User: The target is the heavy-metal-associated domain-containing protein from Leptothrix ochracea.

Target sequence: MTALIELTLPDMNCGHCVATITRVLTEQDPEARIEPDLTTKRVRFTTQLNEASLRSLLDDEGFTPA

Starting minibinder sequence: SKVSERKLAGLVRNFIAGIMENNIDVGDKKEEYIEMLRASMERNGVSPEDVKEEFKRVAKEDPEAKKAALIAIELAEAYMARQQ

In silico complex, binder last:
Amino acid sequence: MTALIELTLPDMNCGHCVATITRVLTEQDPEARIEPDLTTKRVRFTTQLNEASLRSLLDDEGFTPA
Amino acid sequence: SKVSERKLAGLVRNFIAGIMENNIDVGDKKEEYIEMLRASMERNGVSPEDVKEEFKRVAKEDPEAKKAALIAIELAEAYMARQQ
Repeated sequence: MTALIELTLPDMNCGHCVATITRVLTEQDPEARIEPDLTTKRVRFTTQLNEASLRSLLDDEGFTPA
Repeated sequence: SKVSERKLAGLVRNFIAGIMENNIDVGDKKEEYIEMLRASMERNGVSPEDVKEEFKRVAKEDPEAKKAALIAIELAEAYMARQQ
């Protein structure tokens, strides 16, 4: 059950941050797609994780969503 | 616990990486970066004391990040001084 989830990640401020987010998500969902925008800090996630699980995953890595 | 330690380490590394990638000069940008640090700490639920100690660990253990970590320590200290 793949869904599109859009979140704002204020702590995503560089390419290293994008790489970390990508790695932790694909470890949980290898088919996830991530469309980051470093200017707006918005990210479009296409993933089988539900929003609560995605938020928890990001929160654990220091990327608490707005 | 380990979850709290991971979040603290993540926040600290994210903030330092941003300083490194954006070539932040503390000068005219100091207030902006102090506010960014404040908001990040509030959002992530971590204390300034713990964050400062983690910046110090990075400065000691990672030569590539050391300059940015030292800038981050200065910002954290400035924030803490204002909370008196």

All structures here are modelled, so every effect on binding is a prediction, not a measurement.

What does V3S/A17M/N44F do to the starting binder?

Reply: It is predicted to weaken binding. In the starting binder, loop residue V3 grazes target D60, and A17 in helix 1 rests against target H16. N44 in helix 2 hydrogen bonds to target D11 and T64, which a phenylalanine side chain cannot do. That may matter, but the variant has no reliable bound model and the three effects cannot be separated. The start remains the working design.

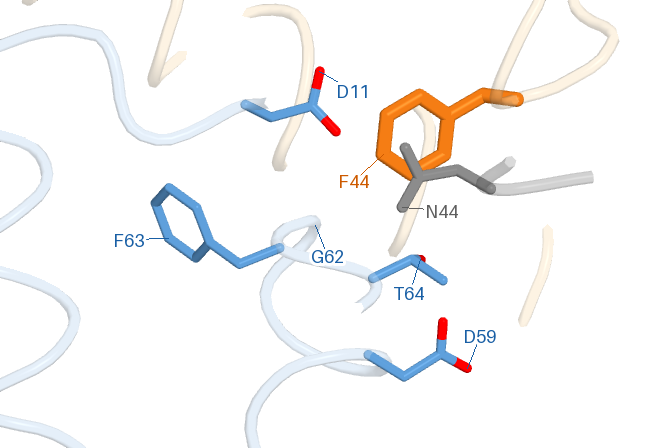
Binder N44F is shown near target D11, G62 and T64, with the old side chain gray, the new one orange and target residues blue. Here and below, any dashes link polar atoms that lie close in one sampled model; the description keeps to bonds found in a majority of the models.

User: What about L11V/A17I/R43Q?

Reply: Computed binding goes down, so these mutations are set aside. Binder R43 in helix 2 forms a salt bridge with target D11 and lies against target P10 and T64. Glutamine removes its charge, while the other mutations reshape helix 1 beside target H16, E61 and G62. The variant's placement is uncertain, as is the cause.

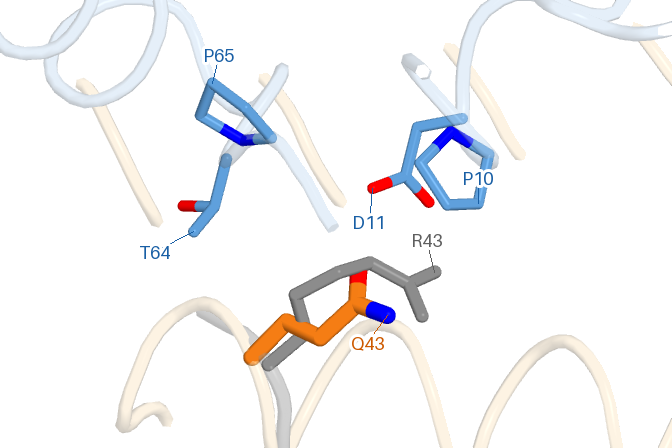
Binder R43Q is overlaid on the working design's pose near target P10, D11 and T64.

User: And L11V alone?

Reply: This is predicted to boost binding, and V11 enters the working design. Like leucine, valine only brushes target E61 and G62. Elsewhere, binder N14 gains a hydrogen bond to the backbone of target E61, and binder N44 gains one to that of target T64. The smaller side chain may let its neighbors settle better. The previous loss therefore probably involves A17I, R43Q or both.

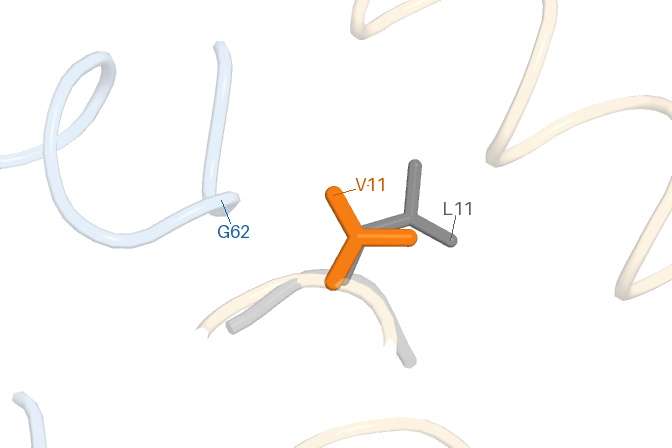
Binder L11V appears beside target G62.

User: How does R13T fare?

Reply: The modelled interaction gets weaker. Binder R13 in helix 1 makes a salt bridge with target E61, whereas the short, neutral threonine merely skims target H16. Binder N14 also loses its bond to the target E61 backbone. A new salt bridge from binder R6 to target D60 apparently does not compensate, so R13 stays.

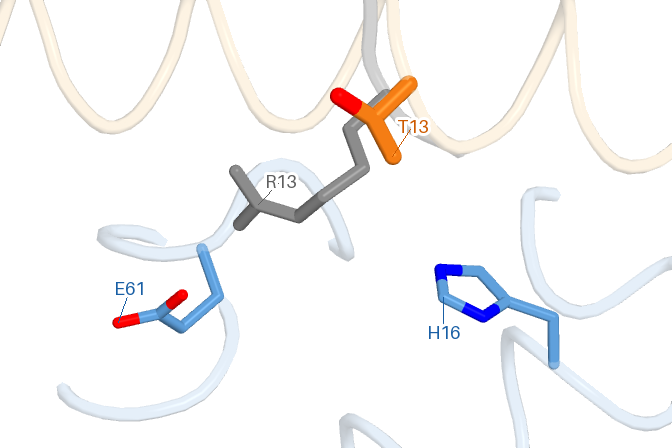
Binder R13T is drawn with target H16 and E61.

User: What happens with N23G/N44Q/K52Y?

Reply: Computed binding goes up sharply, and all three are carried forward. Binder Q44 retains the asparagine's contacts, adds hydrogen bonds to the backbone of target G62 and F63, and packs against target T64. Glutamine's extra methylene plausibly brings its amide closer to this loop. Binder N14 loses its packing against target C17.

Binder positions 23, in a loop, and 52, in helix 3, have no persistent target contact before or after. The contacts point toward N44Q, but this design does not isolate it.

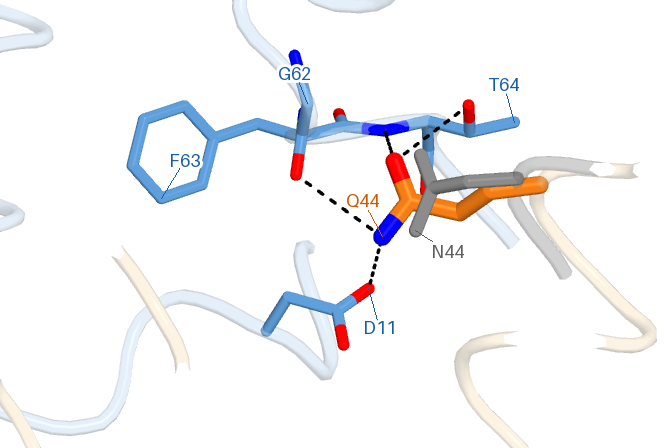
Binder N44Q is shown with target D11, G62, F63 and T64.

User: What does F15S do?

Reply: It is predicted to diminish binding greatly, and F15 is retained. This binder residue in helix 1 has no consistent target contact, so interface contacts do not explain the loss. Its aromatic ring may support the binder's own fold in a way serine cannot. No dependable complex emerges for the variant.

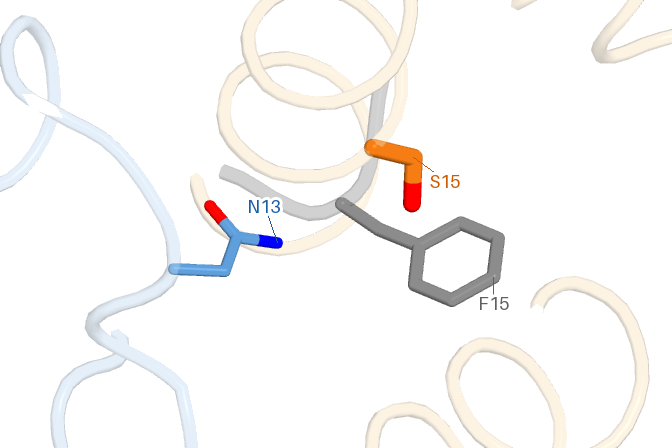
Binder F15S is drawn with target N13.

User: How about R6I/N22E?

Reply: The modelled interaction gets much weaker, with no clear binding arrangement, and neither mutation is kept. In helix 1 of the working design, R6 forms a salt bridge with target E61, and N22 hydrogen bonds to the backbone of target N13. Isoleucine cannot pair with a charge, and glutamate lacks the amide's hydrogen bond donor. Either could contribute.

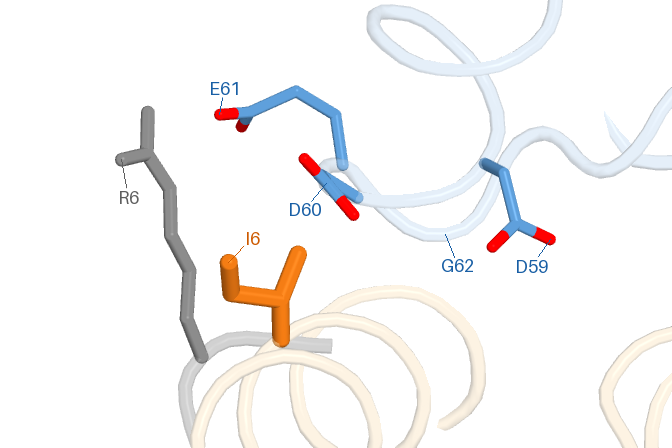
Binder R6I is superimposed on the working design's pose near target D59, D60 and E61.

User: What is the effect of A17M by itself?

Reply: It is predicted to be harmful. Methionine rests against target H16 just as alanine does, and binder N14 even regains its packing against target C17. These contacts do not account for the decline, though a long, flexible side chain may cost more to hold in place. The working design keeps A17.

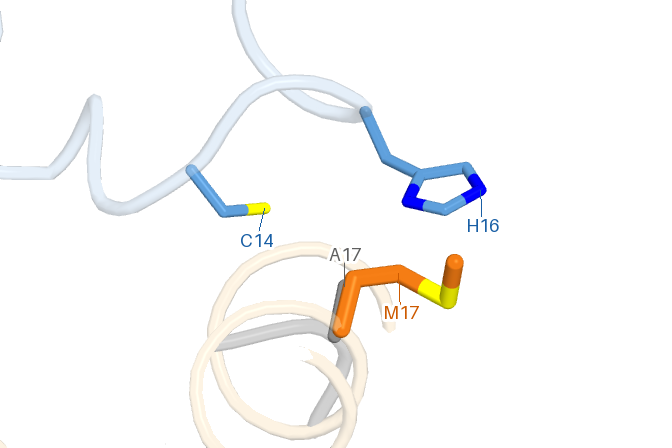
Binder A17M appears beside target C14 and H16.

User: And K7P/G10N/R43M?

Reply: Computed binding drops steeply, so the set is discarded. Binder K7 makes a salt bridge with target D59 and a hydrogen bond to target T64, while binder G10 lightly touches target E61 and G62. Proline could distort helix 1, asparagine could crowd the interface, and methionine cannot replace the charge R43 offers target D11. Without a trustworthy bound model, all three remain suspects.

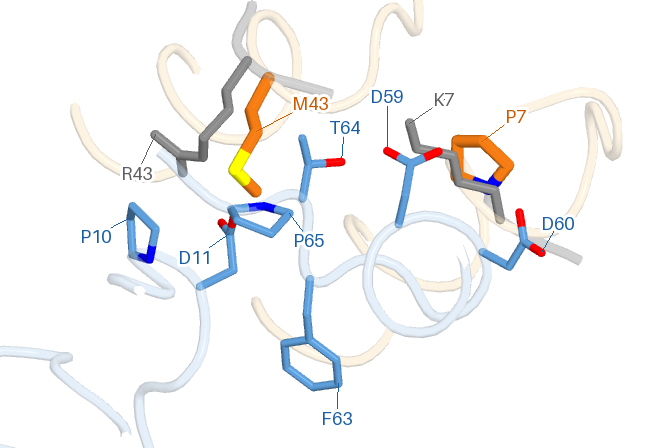
Binder R43M and K7P are overlaid on the working design's pose near target P10, D11, D59 and T64.

User: What comes of E21P/R43E?

Reply: The pair is predicted to weaken binding severely and is not adopted. Binder E21 lies against target C14 and hydrogen bonds to the backbone of target G15. Proline removes that carboxylate and may strain helix 1, while R43E would face acidic target D11 with another negative charge. Both explanations are inferences, since the variant cannot be placed reliably.

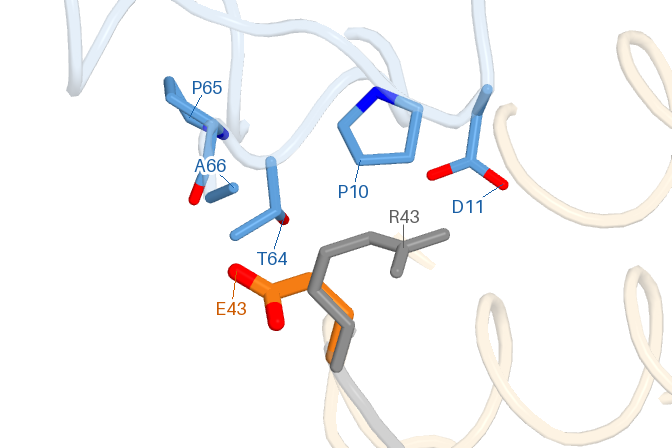
Binder R43E is laid onto the working design's pose near target P10, D11 and T64.

User: What does R43N do alone?

Reply: The modelled interaction becomes far weaker and its geometry uncertain. This single mutation shows that binder R43 matters in its own right. Asparagine is polar but neutral, so it cannot form the salt bridge with target D11, and it is probably too short to pack against target P10 and T64. R43 stays.

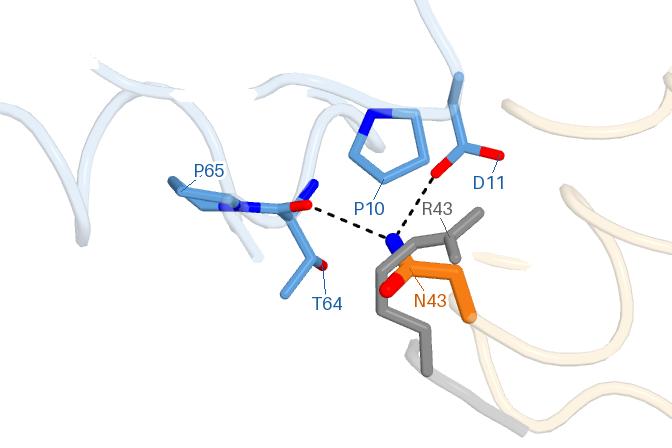
Binder R43N is shown with target P10, D11 and T64.

User: How does K30R/V51A fare?

Reply: It is predicted to strengthen binding, and both mutations join the working design. Binder positions 30, in helix 2, and 51, in helix 3, make no lasting target contact in either version. The contacts leave the gain unexplained. An effect on how the binder's helices sit together is possible, but neither mutation can be credited separately.

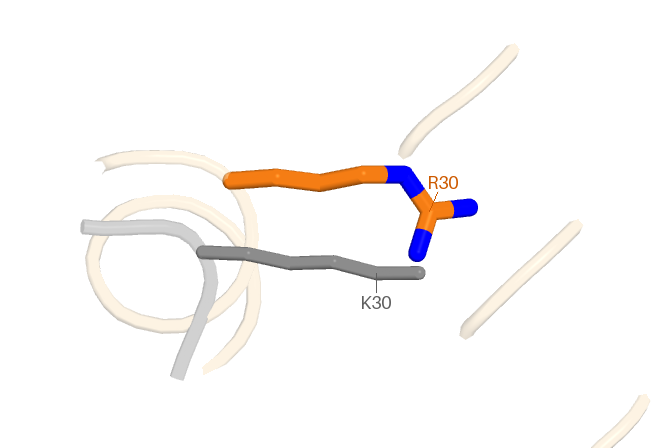
Binder K30R is shown with no target residue close enough to draw.

User: What about R6N/N14R/A17H?

Reply: Computed binding falls a long way, leaving the working design unchanged. Binder N14 hydrogen bonds to the backbone of target E61 and G62 and nestles against target F63, where arginine may be too large. R6N also removes the charge paired with target E61, and A17H adds bulk beside target H16. No convincing complex is available to distinguish these effects.

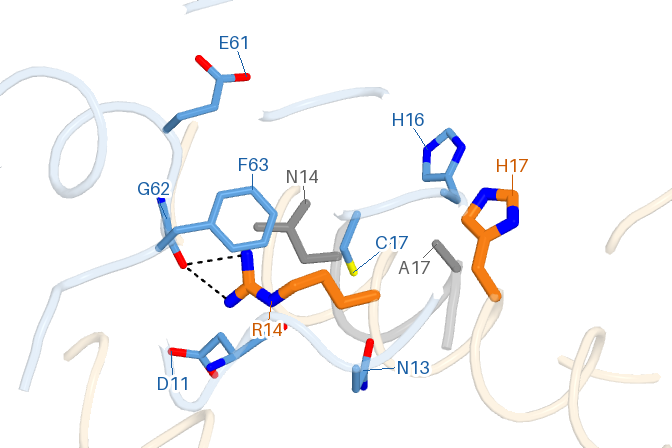
Binder N14R and A17H appear with target H16, E61, G62 and F63.

User: And E21D/N22Q/Q44E?

Reply: Together they are predicted to be very harmful, and none is kept. Binder E21 now reaches the backbone of target G15 and H16, which the shorter aspartate may miss. Binder N22 only grazes target N13 and C14. Q44E removes a hydrogen bond donor and would put a negative charge beside target D11. The bound arrangement is unresolved, as is each mutation's share.

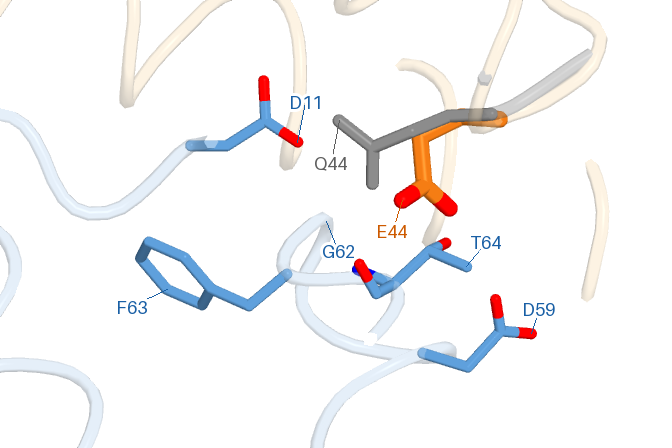
Binder Q44E is superimposed on the working design's pose near target D11, G62, F63 and T64.

User: What happens with R43I?

Reply: It is predicted to diminish binding substantially, so arginine remains. In the working design, R43 contacts target P10 and pairs with target D11. Isoleucine offers a greasy surface but no charge, and yields no well-defined complex. Since polar asparagine also fares poorly, this position seems to need arginine's reach, its positive charge or both.

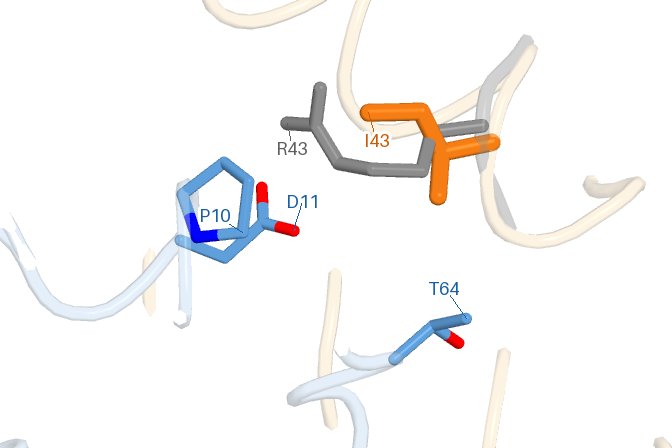
Binder R43I is overlaid on the working design's pose beside target P10, D11 and T64.

User: What is the effect of N14F?

Reply: The modelled interaction gets much weaker, and the mutation is dropped. An aromatic ring might seem a good neighbor for target F63, but it cannot reproduce the hydrogen bonds from binder N14 to the backbone of target E61 and G62. It may also be too bulky, though its placement is too uncertain to tell.

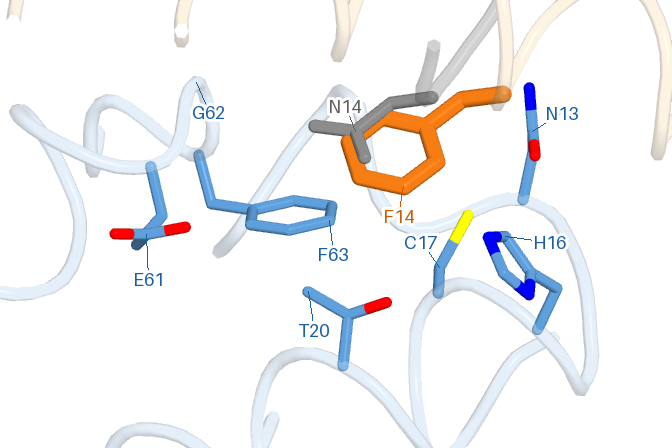
Binder N14F is drawn among target C17, E61, G62 and F63.

User: How about N14S?

Reply: Computed binding goes down sharply, again without a reliable bound model, so the binder keeps N14. Serine is small and polar, so excess bulk cannot explain every loss here. More likely, asparagine's amide has the length and geometry to reach the target backbone while resting against target F63.

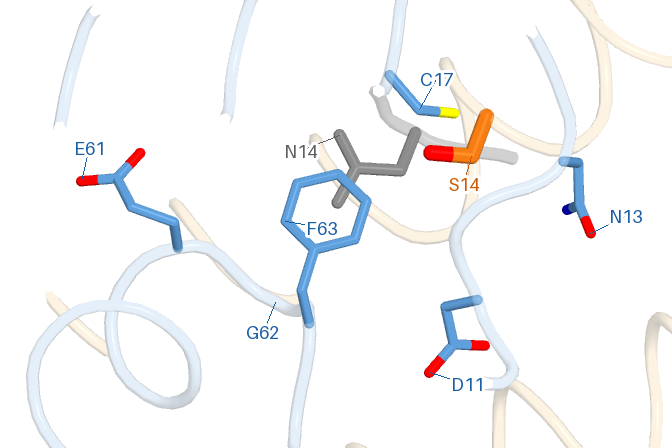
Binder N14S appears near target E61, G62 and F63.

User: What does Q44N do?

Reply: This reversal is predicted to weaken binding, and Q44 stays. Asparagine still bonds to target D11 and T64, but loses the backbone bonds to target G62 and F63 and the packing against target T64. Binder N14 trades its bond to the target E61 backbone for contacts with target N13 and C17. This isolates a benefit from glutamine, probably through its reach, without showing that it supplies the whole gain of N23G/N44Q/K52Y.

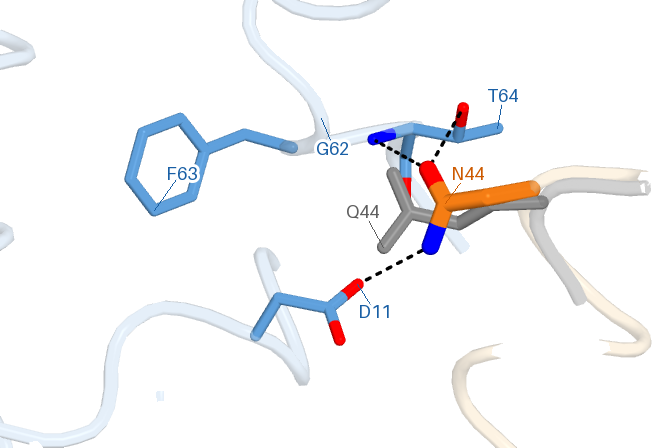
Binder Q44N is shown with target D11, G62, F63 and T64.

User: Which design is best overall?

Reply: The design carrying L11V/N23G/K30R/N44Q/V51A/K52Y has the best predicted binding, far stronger than the start's, and a confidently modelled interface.

Final sequence: SKVSERKLAGVVRNFIAGIMENGIDVGDKREEYIEMLRASMERQGVSPEDAYEEFKRVAKEDPEAKKAALIAIELAEAYMARQQ

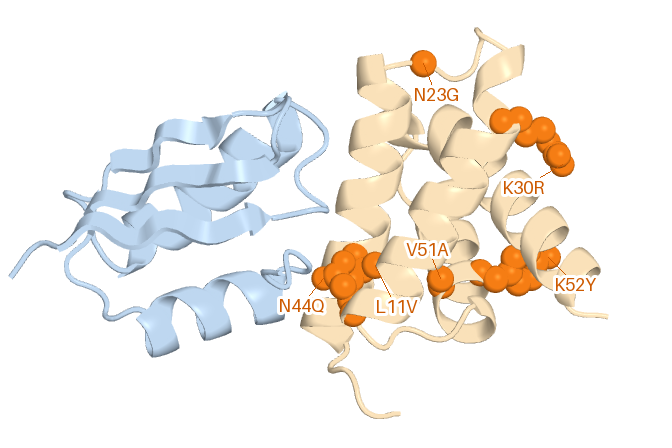
The whole final complex shows the target in pale blue and the binder in pale orange, with side chains that differ from the start as orange spheres.

User: What does this target want from a binder?

Reply: The predictions favor positive charges facing its acidic residues and amides of suitable length facing its backbone. The clearest preferences are binder R43 for target D11 and P10, binder Q44 for target D11 and the G62 to T64 loop, and binder N14 for target E61 to F63.

Along helix 1, they favor compact side chains: V11 against target G62 and A17 against target H16. Binder R6 and K7 pair with target E61 and D59, and binder E21 bonds to the backbone of target G15 and H16, although these three are changed only alongside other mutations. Binder R13 and F15 are also worth keeping, despite lying outside the main final contacts.

The predictions argue against shorter, neutral residues at binder position 43, shortening Q44, replacing N14 or enlarging A17. Prolines in helix 1 and acidic side chains facing target D11 also look unfavorable, with evidence only from combined mutations.